# Nanobody design against a bacterial SirA family protein

Target, a SirA family protein: MSKPKIIGPEQSWGARLERKWRSIPVARASAPRKVIDARGTFCPGPLMELIAAMKIAEVGDEIEVLSSDRGSASDIPEWIRKVGHELMSTSEQEGVWHVVVRKAK

Starting nanobody (VHH), numbered sequentially along the chain: QVQLQESGGGLVAAGGSLRLSCAASGNTSNIYIMGWYRQAPGKERELVASIVDDEFASYADSVKGRFTISRDNAKNTVYLAMASLKPEDTAVYYCAAREVKWPGGYWPGNGGFDYWGQGTQVTVSS

Predicted complex (target, then binder):
């Protein structure tokens, strides 16, 4: 049976394709992000964990730091800029800061 | 396994100085975070100072300006230089170390440190 290329039932087919690709896990798009769960650590624990992890990380690794410490949202980006790594994102969800960085060197 | 051995404790008069040492032995290749805790009689153990590699140090407010943590990576040894000692600094001092590894950055339930020394007594007389 040939693949459908139908425009006519595109609402049904398109919705099925959209549900199909939306429900399919994004596999192998990138290496798995490494995570540092530093929630509940003593301040400035999250930054210290990141600095230590950078000693064993490879260039190009993406590292996500989870922190309950609001200070992490400023301290980590400042350190990243100072050293010359890449800040990918900073976000907060229900009191947890998510800071994603990439080892540049 | 990693073993930590503290030394340098003792009796000292108020206003005096001591330098504690903690030598790490065993498989230390992924030991990048080390610290000093203390526990006074009848009190909970508290973090005094910590260091990442030989680059980044952090201190409890009660010891800022008086204590200095440092690390000699070639000797796998961390130091705590204590100056202007007060009777309130009297405690058993413990060295602690954390192994950094993947996956997931699992956080141990023991306050984040995997290895502990046996402790060295510091007594500051008034």
């Amino acid at each position: 049976m040939s693949k459908p290329k139908i425009i006519g039932p595109e609402q049904s087919w398109g919705a099925r394709l959209e549900r199909k690709w939306r429900s399919i896990p994004v596999a192998r798009a990138s290496a798995p992000r490494k995570v540092i769960d530093a929630r509940g650590t003593f301040c400035p624990g999250p930054l210290m964990e990141l600095i230590a992890a950078m000693k064993i990380a490879e260039v190009g690794d993406e590292i996500e730091v989870l922190s309950s410490d609001r200070g992490s949202a400023s301290d980590i980006p400042e350190w990243i800029r100072k050293v010359g790594h890449e800040l990918m994102s900073t976000s907060e969800q229900e009191g947890v800061w998510h800071v994603v960085v990439r080892k540049a060197k | 396994q990693v073993q930590l051995q503290e030394s340098g404790g003792g009796l000292v008069a108020a206003g005096g100085s001591l330098r504690l040492s903690c030598a790490a032995s065993g498989n230390t290749s992924n030991i990048y975070i080390m610290g000093w805790y203390r526990q006074a009689p009848g009190k909970e153990r508290e973090l005094v100072a910590s260091i990442v590699d030989d680059e980044f140090a952090s201190y409890a407010d009660s010891v800022k300006g008086r204590f200095t943590i440092s690390r000699d990576n070639a000797k796998n040894t961390v130091y705590l230089a204590m100056a202007s000692l007060k009777p309130e600094d009297t405690a058993v001092y413990y060295c602690a170390a954390r192994e950094v590894k993947w996956p997931g950055g699992y956080w141990p339930g023991n306050g984040g440190f995997d290895y502990w020394g046996q402790g060295t007594q510091v007594t500051v007389s008034s």

All structures and binding effects described here are computed predictions, and none has been measured.

## Variant 1: Y32I/G105N

Binder Y32 in CDR1 rests against the target's helical K55 and I56, while G105 in CDR3 makes a backbone hydrogen bond with target strand residue V35. With both edits the modelled interface improves, and this becomes the current lead.

I32 packs against target A52 and K55. N105 keeps the backbone bond and adds side-chain contact with target K34. Either the compact hydrophobe on the helix or the extra packing along the strand could explain the gain.

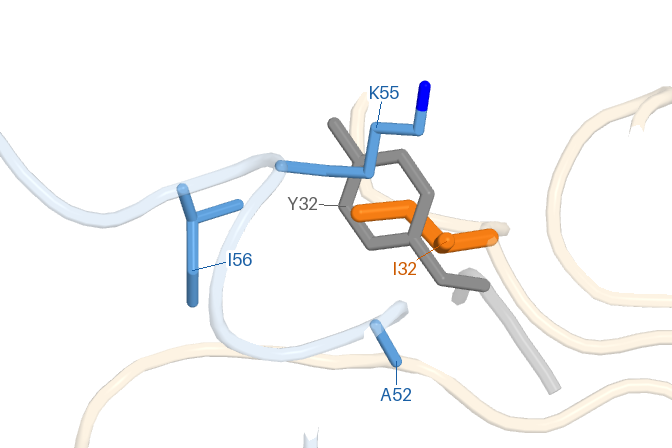
Y32I beside target A52, K55 and I56, with the old side chain in gray, the new one in orange and target residues in blue. Each close-up shows one of several predicted models, with close polar atoms joined by dashes; the text follows the consensus of the predictions, so the two can differ.

## Variant 2: S50K/P103T

Binder S50 in CDR2 only grazes target M48, and P103 in CDR3 has no stable target contact. The variant is predicted to bind much more tightly and takes over as the current lead.

K50 lies against M48, probably using the hydrocarbon part of its long side chain. T103 makes no lasting contact, but neighboring W102 gains hydrogen bonds to the backbone of target A53 and I56, and N105 gains one to target K34. Removing proline may let CDR3 settle, although the two edits' contributions cannot be separated.

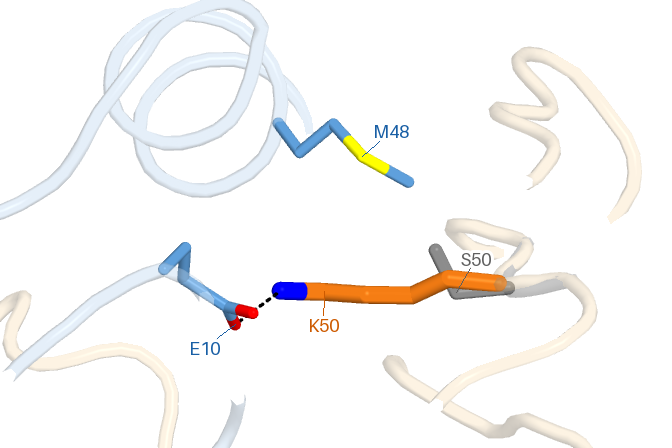
S50K with target E10 and M48, the old binder overlaid on the new pose.

## Variant 3: K50W/W107N

Binder K50 contacts target M48. W107 in CDR3 pairs its backbone with target V35 and D37, packs against I36, A52, A53 and I56, and hydrogen-bonds to E49. Predicted affinity is far lower, so the current lead stays.

W50 touches target G45 and M48, but N107 has no steady contact and the pose shifts. Losing the large ring that bridges the target's strand and helix is the likeliest cause.

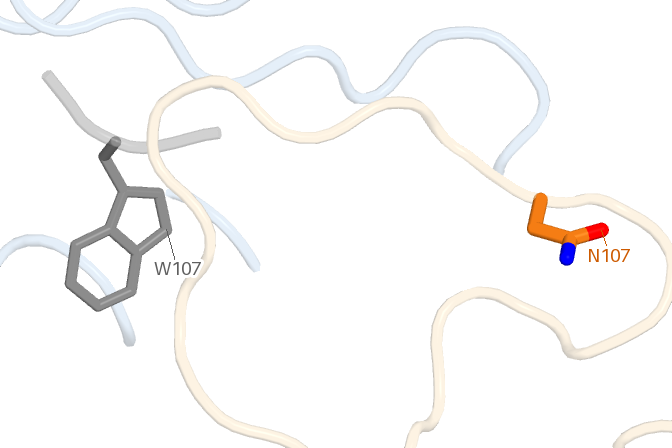
W107N, with the old binder overlaid on the new pose and no target residue near enough to draw.

## Variant 4: I33R/R98L

Binder I33 in CDR1 packs against target A52, and R98 in CDR3 forms a salt bridge with target E49. The modelled interface deteriorates sharply, and the edits are dropped.

R33 takes over the salt bridge, while L98 has no stable contact. Binder I32, V52 and F56 each lose some helix packing. Moving the positive charge apparently preserves the ion pair at the expense of the surrounding hydrophobic fit.

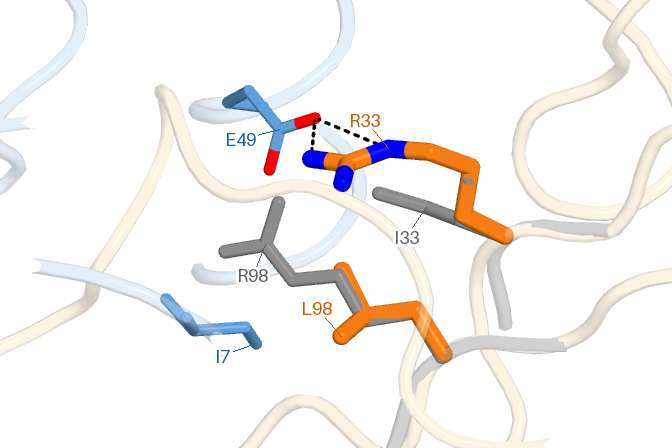
I33R/R98L near target I7 and E49, the old binder overlaid on the new pose.

## Variant 5: N110Y/D114A

In CDR3, N110 brushes target D37 and T41, and D114 has no regular contact. Predicted affinity is essentially unchanged, and the current lead is retained.

Y110 packs against D37, while A114 stays out of contact. Extra aromatic bulk at this edge of the interface seems to add little.

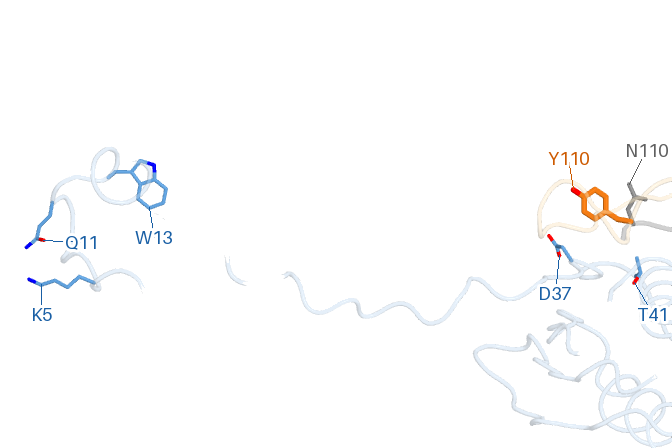
N110Y with target D37, T41 and surrounding residues.

## Variant 6: S58G/Y115E

Binder S58 in CDR2 sits against target loop residue P44, whereas Y115 in CDR3 has no steady contact. This pair is predicted to bind more weakly and is not kept.

G58 loses P44 and only grazes target M48, and E115 makes no stable contact. The pose shifts, with binder I32 leaving target K55. A small side chain at 58 may help seat CDR2, though Y115E could also act indirectly.

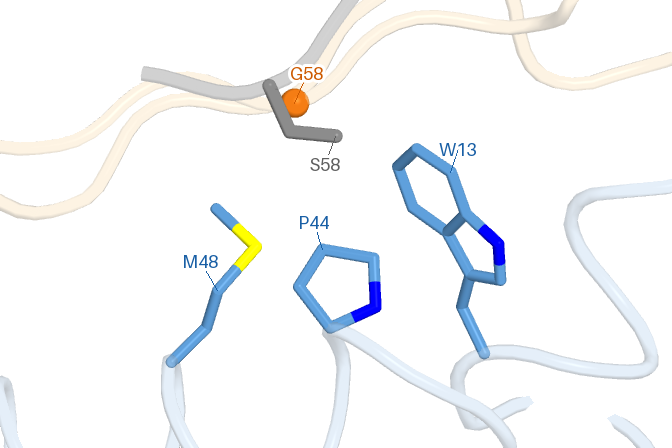
S58G with target W13, P44 and M48.

## Variant 7: D53E/G109T

Binder D53 in CDR2 packs against target K55 and forms a salt bridge with it. G109 in CDR3 makes a backbone hydrogen bond with target D37. The result is a large drop in predicted affinity, leaving the current lead in place.

E53 still touches K55 but loses the salt bridge, despite keeping its charge. T109 bonds to the D37 backbone and contacts target E49, while binder Y106 and W107 lose their D37 contacts. The longer acid may be poorly placed, and a branched residue may distort a turn suited to glycine.

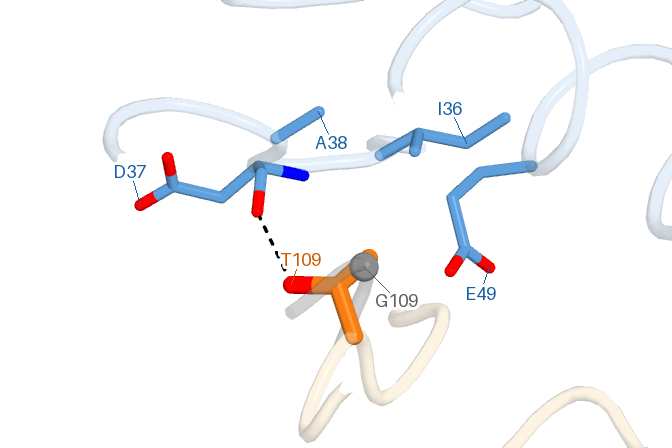
G109T among target I36, D37, A38 and E49.

## Variant 8: W107I/N110Y

Binder W107 spans the target's strand and helix, and N110 lightly touches target D37 and T41. The modelled interface deteriorates, so neither edit is carried forward.

I107 keeps the backbone pairing and the packing on target I36 and A53, but loses E49, A52 and I56. Y110 makes only slight contact. Since N110Y was tolerated in variant 5, the probable cause is isoleucine's shorter reach and lack of a side-chain hydrogen-bond donor.

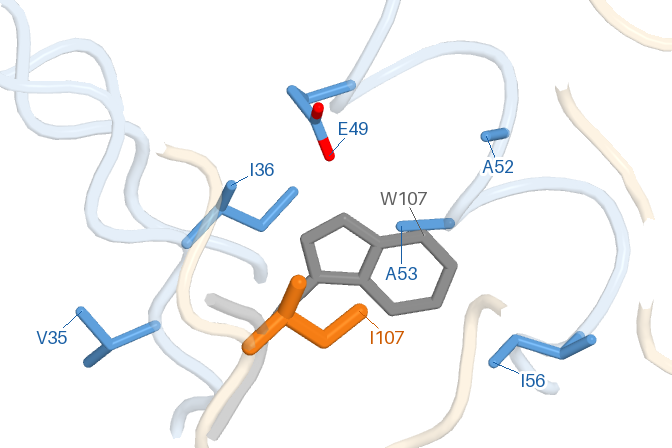
W107I with target V35, I36, E49, A52, A53 and I56.

## Variant 9: R98K/N110H

Binder R98 pairs with the charge of target E49, while N110 skims target D37 and T41. Predicted affinity is lower, and the current lead stands.

K98 preserves the salt bridge, and H110 gains packing and a backbone bond with D37. Binder W102, however, loses its contact with target A53 and its hydrogen bond to I56. The edited sites do not themselves explain the decline, which may come from a change in how CDR3 sits.

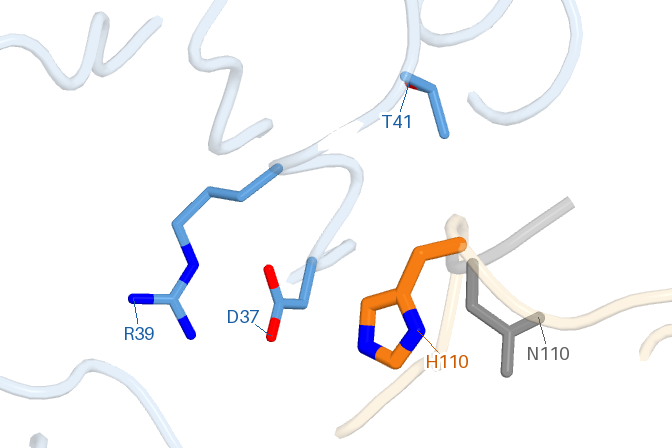
N110H near target D37, R39 and T41, the old binder overlaid on the new pose.

## Variant 10: F56W/Y106R

Binder F56 in CDR2 covers a hydrophobic patch of target P44, L47, M48 and I51. Y106 in CDR3 lies against target D37. The variant is predicted to bind far more weakly and is set aside.

W56 keeps the patch and also reaches target I6. R106 touches target V35 and forms a salt bridge with D37, but comes close to the positive R39. Binder S58 loses target P44, and W102 loses its hydrogen bonds to the helix backbone. Charge repulsion, crowding by the larger ring, or both may outweigh the new contacts.

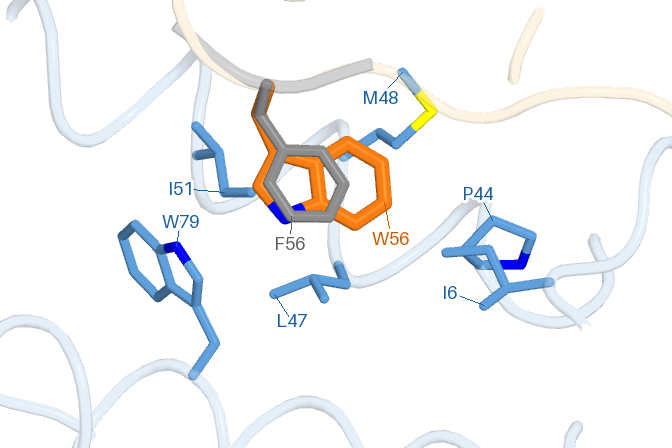
F56W with target I6, P44, L47, M48, I51 and W79, the old binder overlaid on the new pose.

## Variant 11: E99Q/P108D

Within CDR3, E99 has no steady target contact, and P108 only brushes target D37 and E49. Predicted affinity is higher, making this the current lead.

Neither new residue adds direct contacts. Instead, binder N110 now hydrogen-bonds to the backbone of target D37 and G40 and packs against G40, while N105 gives up its hydrogen bond to target K34. The benefit is probably indirect, through loop shape, and cannot be assigned to one edit.

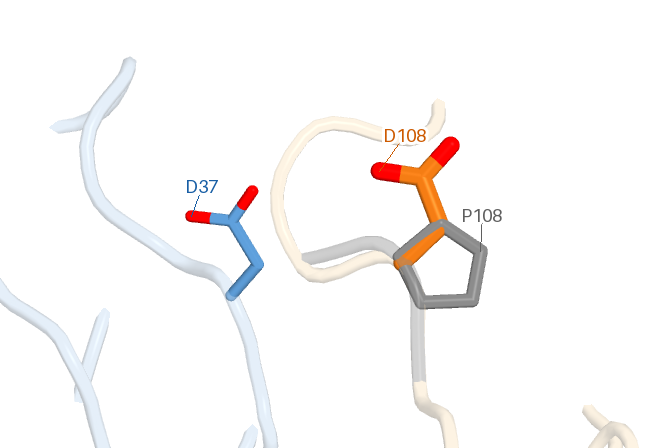
P108D next to target D37.

## Variant 12: S29F/W107I

Binder S29 in CDR1 has no lasting contact, while W107 lies between target I36 and the helix. Binding is predicted to be weaker, and the edits are discarded.

F29 finds no partner. I107 retains its backbone bonds but packs only against target I36, and binder N110 loses its new hydrogen bonds. Together with variant 8, this suggests that a smaller hydrophobe cannot fill the tryptophan's place.

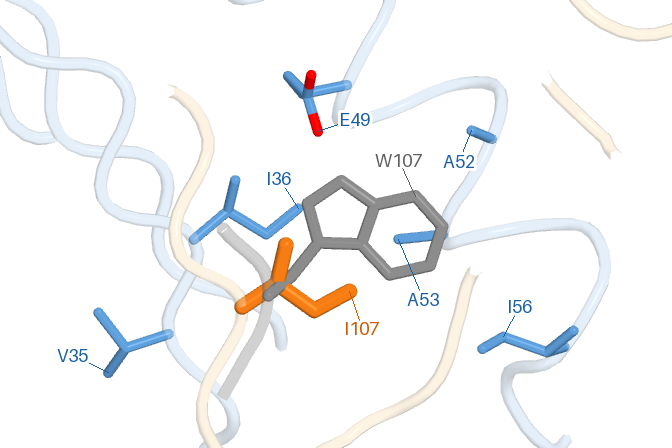
W107I beside target V35, I36, E49, A52, A53 and I56.

## Variant 13: I51M/N105S

Binder I51 in CDR2 has marginal contact with target M48. N105 packs against target K34 and pairs its backbone with V35. The modelled interface is about as good as before, so the current lead carries on.

M51 remains marginal, and S105 reproduces the asparagine's contacts. Position 105 appears to work through its backbone and modest packing, which either small polar residue can supply.

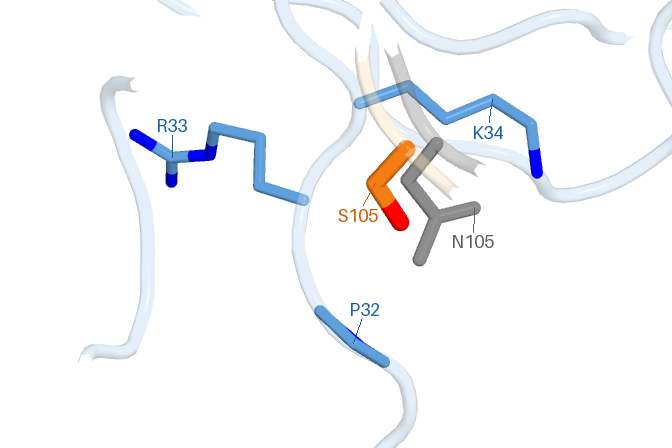
N105S alongside target P32, R33 and K34.

## Variant 14: W102D/N105E

Binder W102 packs against target K34, I36, A53, I56 and I63 and hydrogen-bonds to the helix backbone. N105 contacts target K34 and V35. Predicted affinity falls steeply, and the pair is not adopted.

D102 makes only a salt bridge with K34. E105 keeps the V35 bond but shifts its packing to target P32. An exposed ion pair is probably a poor substitute for a ring covering a broad, mostly nonpolar surface.

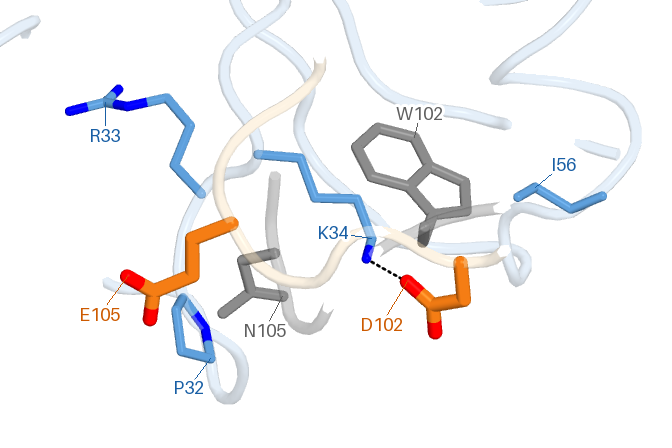
W102D/N105E near target P32, R33, K34 and I56, the old binder overlaid on the new pose.

## Variant 15: W107Y/G109N

Binder W107 contacts both the target's strand and its helix, and G109 bonds through its backbone to target D37. The modelled interface deteriorates greatly, and the current lead is unchanged.

Y107 keeps the backbone pairing and the hydrogen bond to target E49, but no longer reaches A52 or I56. N109 touches E49 and loses the D37 bond, and binder N110 loses its hold on target D37 and G40. Both the smaller ring and the loss of glycine may contribute, as in variants 8 and 7, respectively.

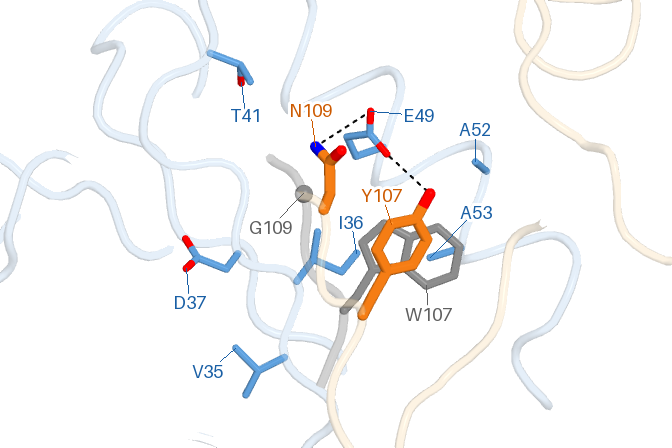
W107Y/G109N with target V35, I36, D37, T41, E49, A52 and A53, the old binder overlaid on the new pose.

## Variant 16: A57P/S58D

In CDR2, A57 grazes target M48, and S58 packs against target P44 and M48. There is no appreciable change in predicted affinity, so these edits are not carried forward.

P57 and D58 make the same contacts as the residues they replace. Set against the glycine in variant 6, this suggests that having a small side chain at 58 matters more than its charge.

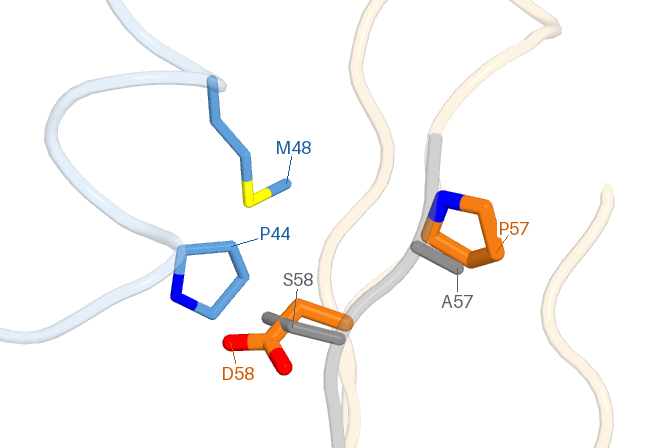
A57P/S58D beside target P44 and M48.

## Variant 17: V52I/D53S

Binder V52 in CDR2 packs against target M48, I51 and A52, and D53 forms its salt bridge with target K55. The variant is predicted to bind much more weakly and is rejected.

I52 keeps the same partners, but S53 hardly reaches K55. The pose shifts, and binder F56 leaves target P44. As in variant 7, the lost salt bridge is a plausible cause, though the bulkier isoleucine may also displace CDR2.

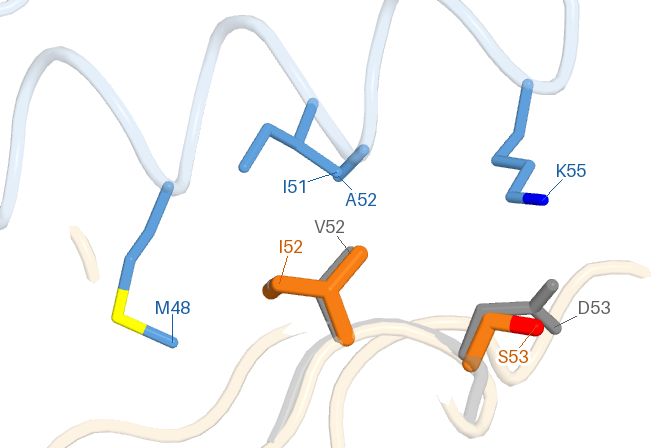
V52I/D53S with target M48, I51, A52 and K55, the old binder overlaid on the new pose.

## Final design and target preferences

The best design overall is variant 11, which carries Y32I/S50K/E99Q/P103T/G105N/P108D. It is predicted to bind much more tightly than the starting nanobody, and its interface is modelled with confidence.

Final sequence: QVQLQESGGGLVAAGGSLRLSCAASGNTSNIIIMGWYRQAPGKERELVAKIVDDEFASYADSVKGRFTISRDNAKNTVYLAMASLKPEDTAVYYCAARQVKWTGNYWDGNGGFDYWGQGTQVTVSS

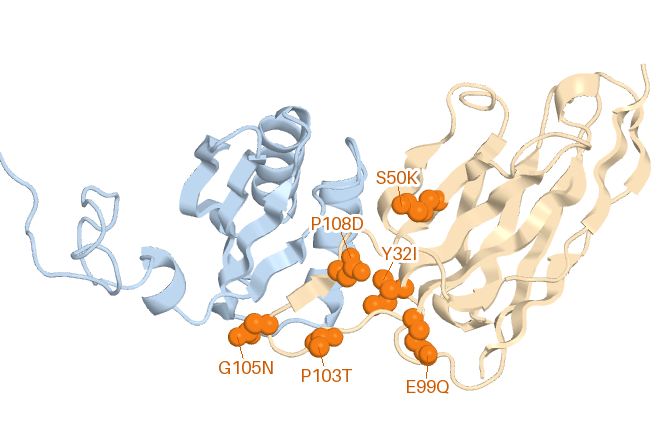
The final complex, with the target in pale blue, the binder in pale orange and side chains that differ from the start as orange spheres.

The predictions favor tryptophan at binder positions 102 and 107, covering the surface between target I36 and the helix around A53 and I56. They also favor a CDR3 backbone that pairs with target V35 and D37, with a small polar residue at 105, glycine at 109 and N110 reaching the target's G40 loop.

Along the target helix, the favored arrangement is compact hydrophobes at binder 32, 33 and 52, phenylalanine at 56, lysine at 50 against target M48, and a small side chain at 58 against target P44. Salt bridges flank this packing: binder R98 with target E49, and binder D53 and E55 with target K55.

The predictions disfavor shrinking either tryptophan, replacing G109 or D53, moving the charge from 98 to 33, and placing a positive residue near target R39. These preferences are inferred from paired edits, and they show that a new contact or salt bridge is unlikely to help when it disturbs the packing already in place.